Interviewer: The target is elongation factor Tu from Alphaproteobacteria: MDDATVRVHARIHLLTTEDGGRSTPLAGGSSYRPNHNFFDADNREMAIGFVELPDHPIPPGETFDAEIIFLNLSDLGLEASPGLVWRIQEGPKLVGSGEMLAILS

The starting antibody Fv, numbered sequentially along each chain, is: VH: QVQLQQSGPRLVRPSQTLSLTCAISGDSVSSKFVAWSWIRQSPSRGLEWLGRTYFRSRWLNDYAVSVKSRITVNPDTSRNQFTLQLNSVTPEDTALYYCARTLYSHHAFDIWGQGTLVTVSS VL: QSALTQPASVSGSPGQSITISCTGTSSQLRFGNSVSWYQQHPDKAPKVLLYEVNKRPSGVSSRFSGSKSGNTASLTISGLQAEDQADYHCSSRATPDSFVFGGGTKLTVL

Predicted starting complex, target first:
Amino acid sequence: MDDATVRVHARIHLLTTEDGGRSTPLAGGSSYRPNHNFFDADNREMAIGFVELPDHPIPPGETFDAEIIFLNLSDLGLEASPGLVWRIQEGPKLVGSGEMLAILS
Amino acid sequence: QVQLQQSGPRLVRPSQTLSLTCAISGDSVSSKFVAWSWIRQSPSRGLEWLGRTYFRSRWLNDYAVSVKSRITVNPDTSRNQFTLQLNSVTPEDTALYYCARTLYSHHAFDIWGQGTLVTVSS
Amino acid sequence: QSALTQPASVSGSPGQSITISCTGTSSQLRFGNSVSWYQQHPDKAPKVLLYEVNKRPSGVSSRFSGSKSGNTASLTISGLQAEDQADYHCSSRATPDSFVFGGGTKLTVL
């Protein structure tokens, strides 16, 4: 039963270290599960999404495309749509943003 | 066809609250995938985005850092409008104020109100 | 939050092409698809010309085109006409929660 899951094609914009983002690259070749915040900066209700990273390290400041599998968008009252932009956080720390480009399933 | 009609006073004294209203026709203030913004324009600063309200399963706001401590943007679903309140104004708040719709799929302000020139002076 | 940098003015003659630049920091223009352009005639509200760098809304002439390379977006107006004389503004998402405008460019058609 995967009715609640949504797979999207997203563009991810990582902040530079100078702008307060990560200090080290994302390792690559794995699944990355940051906090996906579709609301305001003080929000603590996060979407659960697994970012399928490319097979190489991704340094801070890079922009890359990835597929993301979201598990609970409907539980948050959200409908996936091209053009949605959201905060990508590690704990409370903003490390980047996502932009939905297409809804795959 | 979507239209935004602005109203509100044009003269405000320093330290008072600037209040403007933007009435929406042809769309709903609670429409998905849009946001409702206030933007101002002055000769010294050009266009400045001030803040927005939007519905994403609940009502949310985002505000520009420069005004965050003084601004409130509120929806009014019963009248299909949204408002700007800017507290503690100074002459630096003198500007032409616009309301605008942001269409999420475009990341752009696709519909604008007619503008309201607000003067802050004693 | 500093404005995106645009030239204060540009000029051209009827029939020519002109280009207006819009430069920001990498973080101001990191949302690669979020650059938009607005035309503003005197005493009028801005009107969207381009969104997502180079897409035209219905009713906007193909004479208006856009591009982006690195931290600079550009608006090109080909076949310049007298009615193109106006102010031009760029905008981008600066963060997931905010927008920034350029300082504006006055285009004079001579």

Designer: All the structures and binding effects we discuss are predicted by computation, not measured in a laboratory.

Interviewer: The first step is light-chain R93K, in CDR-L3, where the arginine rests against the target's V85. What happens?

Designer: The change is predicted to weaken binding, so the start remains the running best. The variant has no reliably modelled position on the target. Since lysine keeps the positive charge, arginine's longer reach or flat guanidinium group may be what matters.

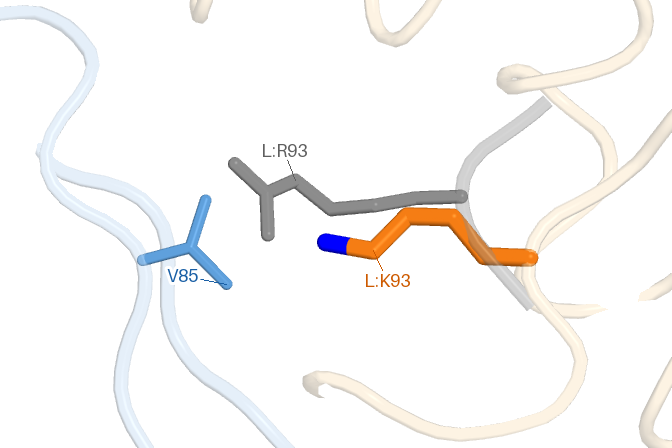
Light-chain R93K beside target V85, with the old side chain gray, the new one orange and target residues blue. Each close-up shows one of several predicted models, with close polar atoms joined by dashes; the text follows the consensus of the predictions, so the two can differ.

Interviewer: In the same loop, light-chain P96 touches the target's W86, R87 and S97. How does P96V fare?

Designer: It scores above the start and becomes the running best. Valine packs against target V85, W86 and R87, and its branched, nonpolar side chain probably suits that strand. The gain comes even though light-chain S27 loses a hydrogen bond to target D19 and heavy-chain H107 stops packing against target E99.

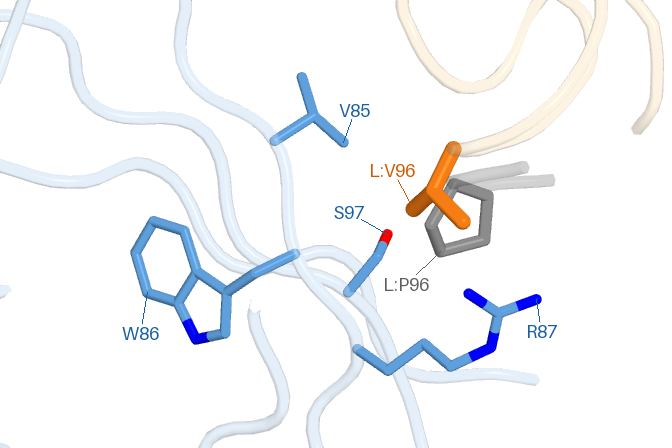
Light-chain P96V with target V85, W86, R87 and S97.

Interviewer: Heavy-chain R56, in CDR-H2, hydrogen-bonds to the backbone of target F38 and lies against F39 and L78. What about R56D?

Designer: That is a far poorer predicted binder than the running best, with no dependable placement. Aspartate is short and cannot donate arginine's hydrogen bond, so it likely gives up both the backbone contact and the packing.

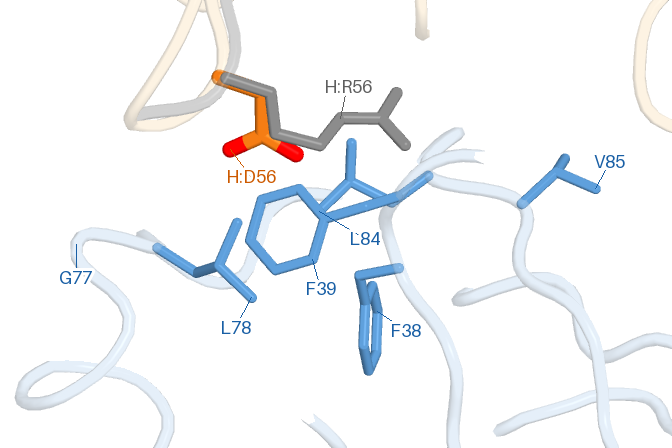
Heavy-chain R56D, overlaid on the earlier pose, near target F38, F39 and L78.

Interviewer: Light-chain D97, in CDR-L3, forms a salt bridge with target R87. What does D97S do?

Designer: It is predicted to weaken binding greatly, and the aspartate stays. The new complex is too uncertain to read, but a neutral serine cannot supply the charge that pairs with R87, which is the likely cost.

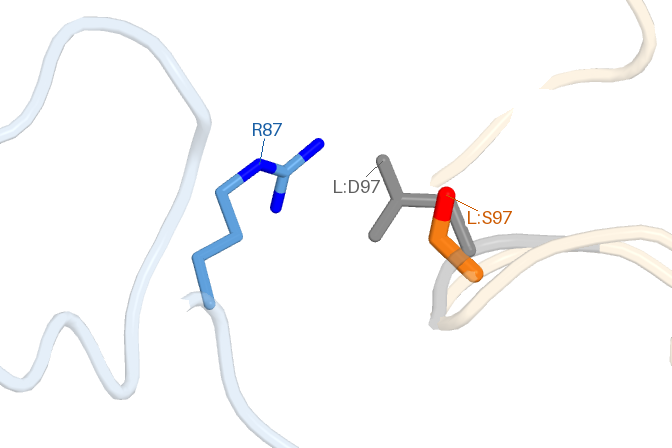
Light-chain D97S, overlaid on the earlier pose, beside target R87.

Interviewer: Heavy-chain S105, in CDR-H3, only grazes the target's P82 and G83. And with S105T?

Designer: Predicted binding is about the same, so serine is kept. Threonine brushes those residues just as lightly, suggesting that its extra methyl group finds little to do.

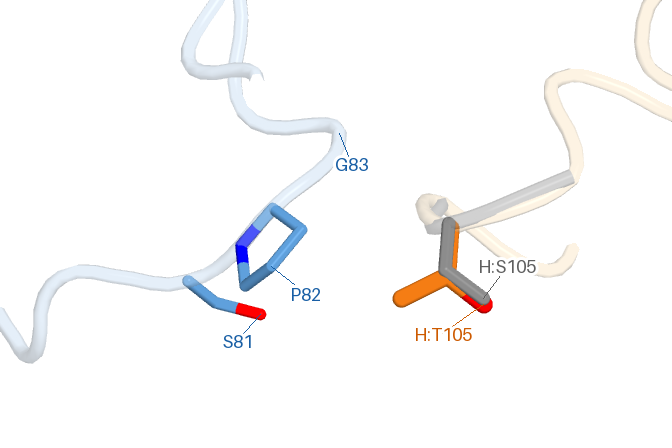
Heavy-chain S105T near target S81, P82 and G83.

Interviewer: Back at light-chain R93, which leans on target V85, what comes of R93S?

Designer: It scores far below the running best, and no trustworthy binding arrangement emerges. Serine removes both the charge and the long side chain that meets V85, and either loss could be responsible.

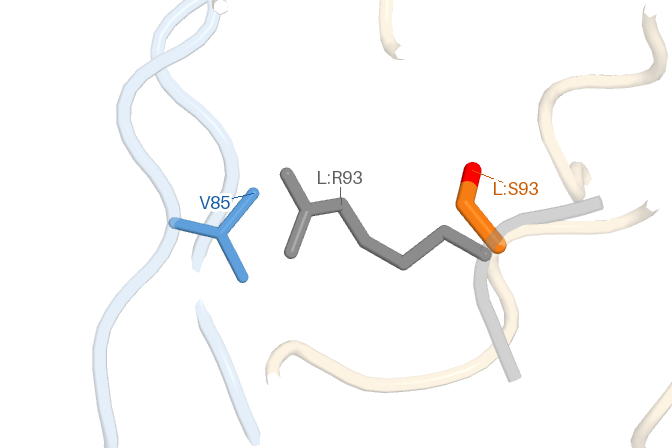
Light-chain R93S, overlaid on the earlier pose, beside target V85.

Interviewer: Heavy-chain H107, in CDR-H3, sits against target G83 and hydrogen-bonds to E99. How does H107R compare?

Designer: The result is a much poorer predicted binder, whose contacts cannot be assigned with confidence. Arginine could in principle pair with the glutamate, but the compact histidine ring may fit a space that a longer side chain cannot. A nearby opposite charge is no guarantee of a gain.

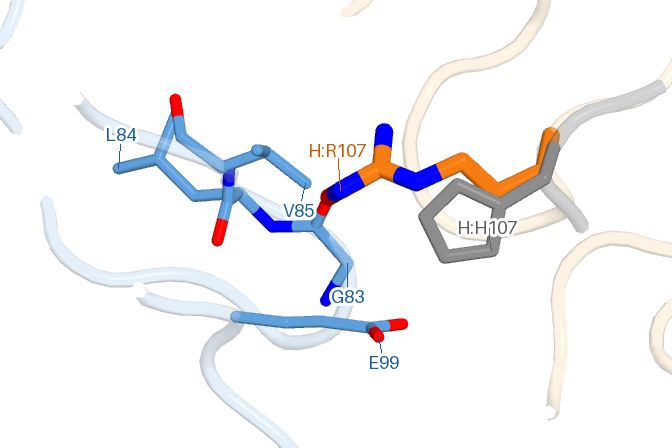
Heavy-chain H107R with target G83, L84, V85 and E99.

Interviewer: Light-chain V96 now lies along target V85, W86 and R87. What is the effect of V96N?

Designer: Binding is predicted to weaken sharply, so valine stays. The variant's placement is unresolved. Asparagine is close to valine in size but polar, which supports the idea that this spot rewards nonpolar packing.

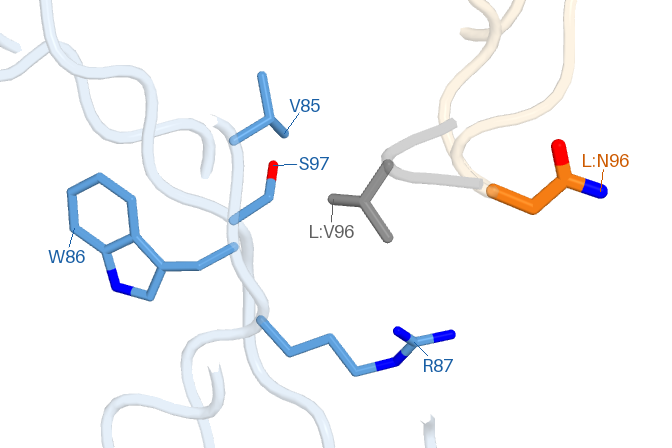
Light-chain V96N, overlaid on the earlier pose, with target V85, W86, R87 and S97.

Interviewer: In the running best, light-chain F31 of CDR-L1 touches target V85 and S97. What does F31Y bring?

Designer: It scores about level and is not carried forward. Tyrosine keeps those contacts, touches target H13 and hydrogen-bonds to S97. Elsewhere, light-chain R30 gains a salt bridge to target D19, and heavy-chain R56 packs against target F38. The added contacts bring no clear advantage, perhaps because the polar ones only repay the cost of shedding water.

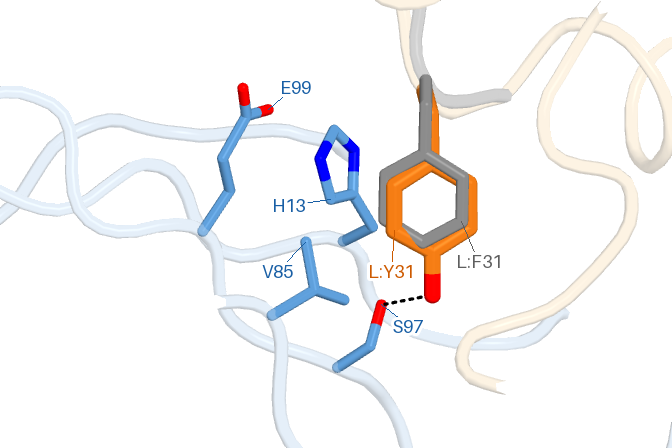
Light-chain F31Y with target H13, V85, S97 and E99.

Interviewer: Heavy-chain S57, in CDR-H2, hydrogen-bonds to the backbone of target L76 and touches G77. How does S57A turn out?

Designer: It is predicted to strengthen binding and joins light-chain P96V in the running best. Alanine loses the hydrogen bond, keeps the G77 contact and now meets target F39. A small nonpolar group plausibly suits the space beside that aromatic ring better than a hydroxyl does.

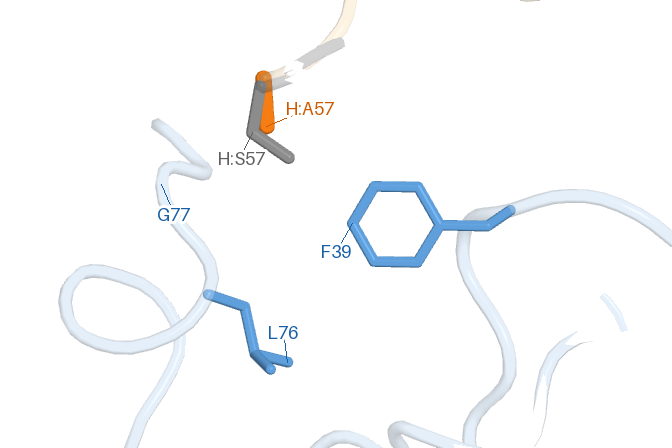
Heavy-chain S57A with target F39, L76 and G77.

Interviewer: Heavy-chain Y54, also in CDR-H2, has no consistent contact with the target. What about Y54H?

Designer: This is a better predicted binder, and it becomes the running best. Histidine makes no steady contact either, so the contacts do not explain the gain. An effect on the loop's shape is one possibility.

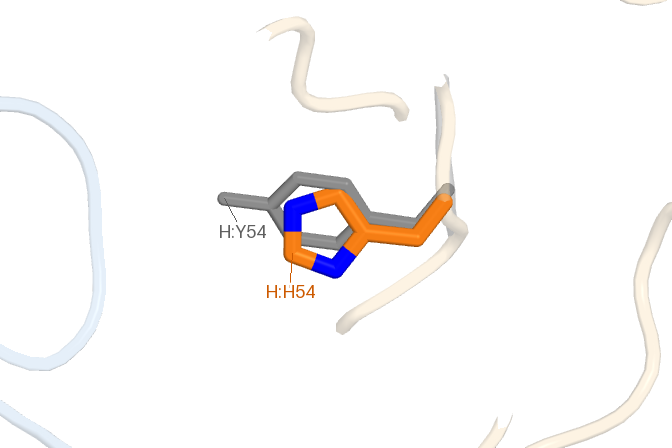
Heavy-chain Y54H, with no target residue close enough to draw.

Interviewer: Heavy-chain S31, in CDR-H1, also lacks a steady partner on the target. Where does S31A land?

Designer: Roughly even with the running best, which keeps its serine. Alanine does not engage the target either, so the hydroxyl seems to matter little here.

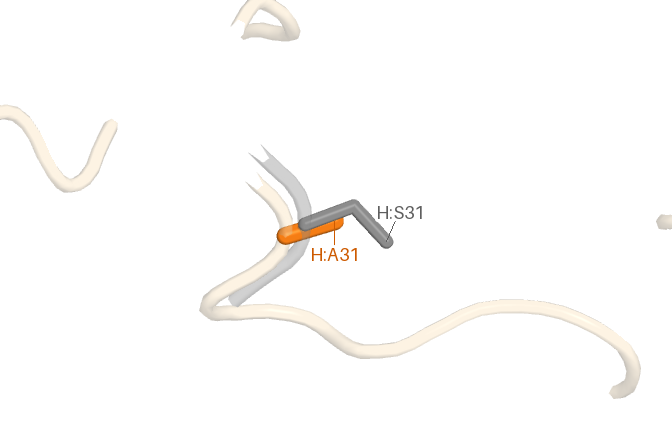
Heavy-chain S31A, with no target residue near enough to show.

Interviewer: The next step is light-chain R93D, replacing the arginine next to target V85. What is the prediction?

Designer: It scores far below the running best and cannot be placed reliably. Aspartate shortens the side chain and reverses its charge. Taken with lysine and serine, it suggests that this position depends on arginine's shape, perhaps helped by its charge. The V85 contact alone does not explain such sensitivity.

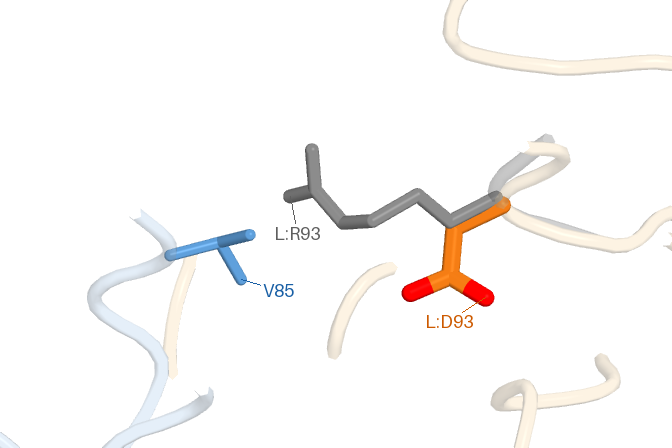
Light-chain R93D, overlaid on the earlier pose, beside target V85.

Interviewer: Heavy-chain R58, in CDR-H2, has polar contacts with target N43 and E45 in the start, but in the running best it only packs against F39. What follows from R58S?

Designer: The change is predicted to weaken binding substantially, so arginine stays. Serine hardly reaches F39. Heavy-chain F33 also loses its contact with target E79, and light-chain F31 its contact with target V85. The long arginine may help seat the whole antibody, even without a salt bridge.

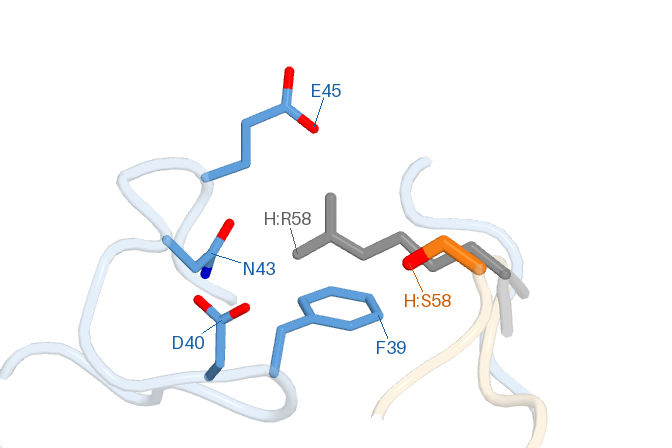
Heavy-chain R58S with target F39, D40, N43 and E45.

Interviewer: Heavy-chain S105 still just skims target P82 and G83. How does S105I do?

Designer: It leaves predicted binding essentially unchanged and is not adopted. Isoleucine does pack against P82, but with serine, threonine and isoleucine all faring alike, this looks like a tolerant position at the edge of the interface.

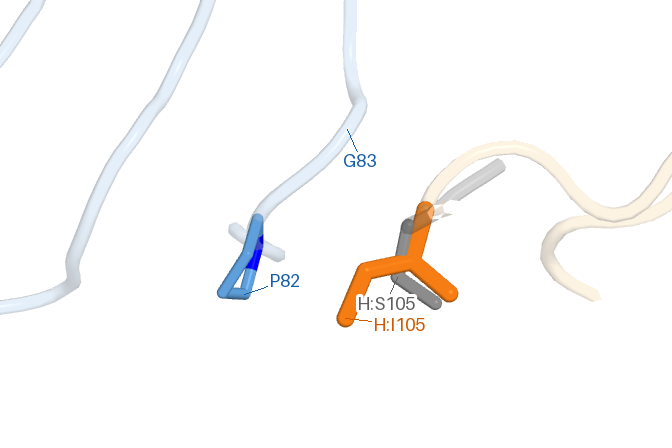
Heavy-chain S105I beside target P82 and G83.

Interviewer: Which design comes out best overall?

Designer: The one with heavy-chain Y54H+S57A and light-chain P96V. It is a far better predicted binder than the start, and its interface is modelled with confidence. Its sequence is: VH: QVQLQQSGPRLVRPSQTLSLTCAISGDSVSSKFVAWSWIRQSPSRGLEWLGRTHFRARWLNDYAVSVKSRITVNPDTSRNQFTLQLNSVTPEDTALYYCARTLYSHHAFDIWGQGTLVTVSS VL: QSALTQPASVSGSPGQSITISCTGTSSQLRFGNSVSWYQQHPDKAPKVLLYEVNKRPSGVSSRFSGSKSGNTASLTISGLQAEDQADYHCSSRATVDSFVFGGGTKLTVL

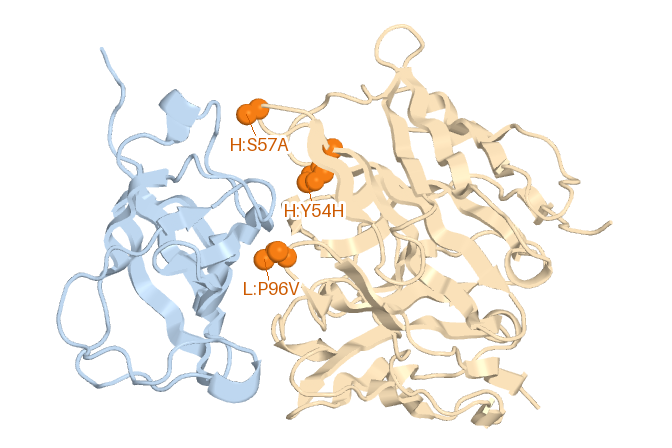
The whole final complex, with the target pale blue, the binder pale orange and the side chains of heavy-chain Y54H+S57A and light-chain P96V as orange spheres.

Interviewer: So what does this target want from a binder?

Designer: The predictions favor a hold on two neighboring patches. Along the target's strand from V85 to R87, they favor a nonpolar valine at light-chain 96, an aspartate at light-chain 97 to pair with R87, and arginine at light-chain 93. Nearby, light-chain 31 takes either phenylalanine or tyrosine, while heavy-chain 107 prefers histidine to arginine as a partner for target E99.

Around target F39, they favor long arginines at heavy-chain 56 and 58, with a small alanine between them. Histidine is preferred to tyrosine at heavy-chain 54, for unclear reasons. Other contacts persist but go untested, including heavy-chain K32 and F33 with target E79, and heavy-chain Y104 with target L84.

The predictions argue against shortening the arginines at light-chain 93 and heavy-chain 56 and 58, removing the charge at light-chain 97, or putting a polar side chain at light-chain 96. Extra bulk at heavy-chain 105 is tolerated, but brings no predicted gain in binding.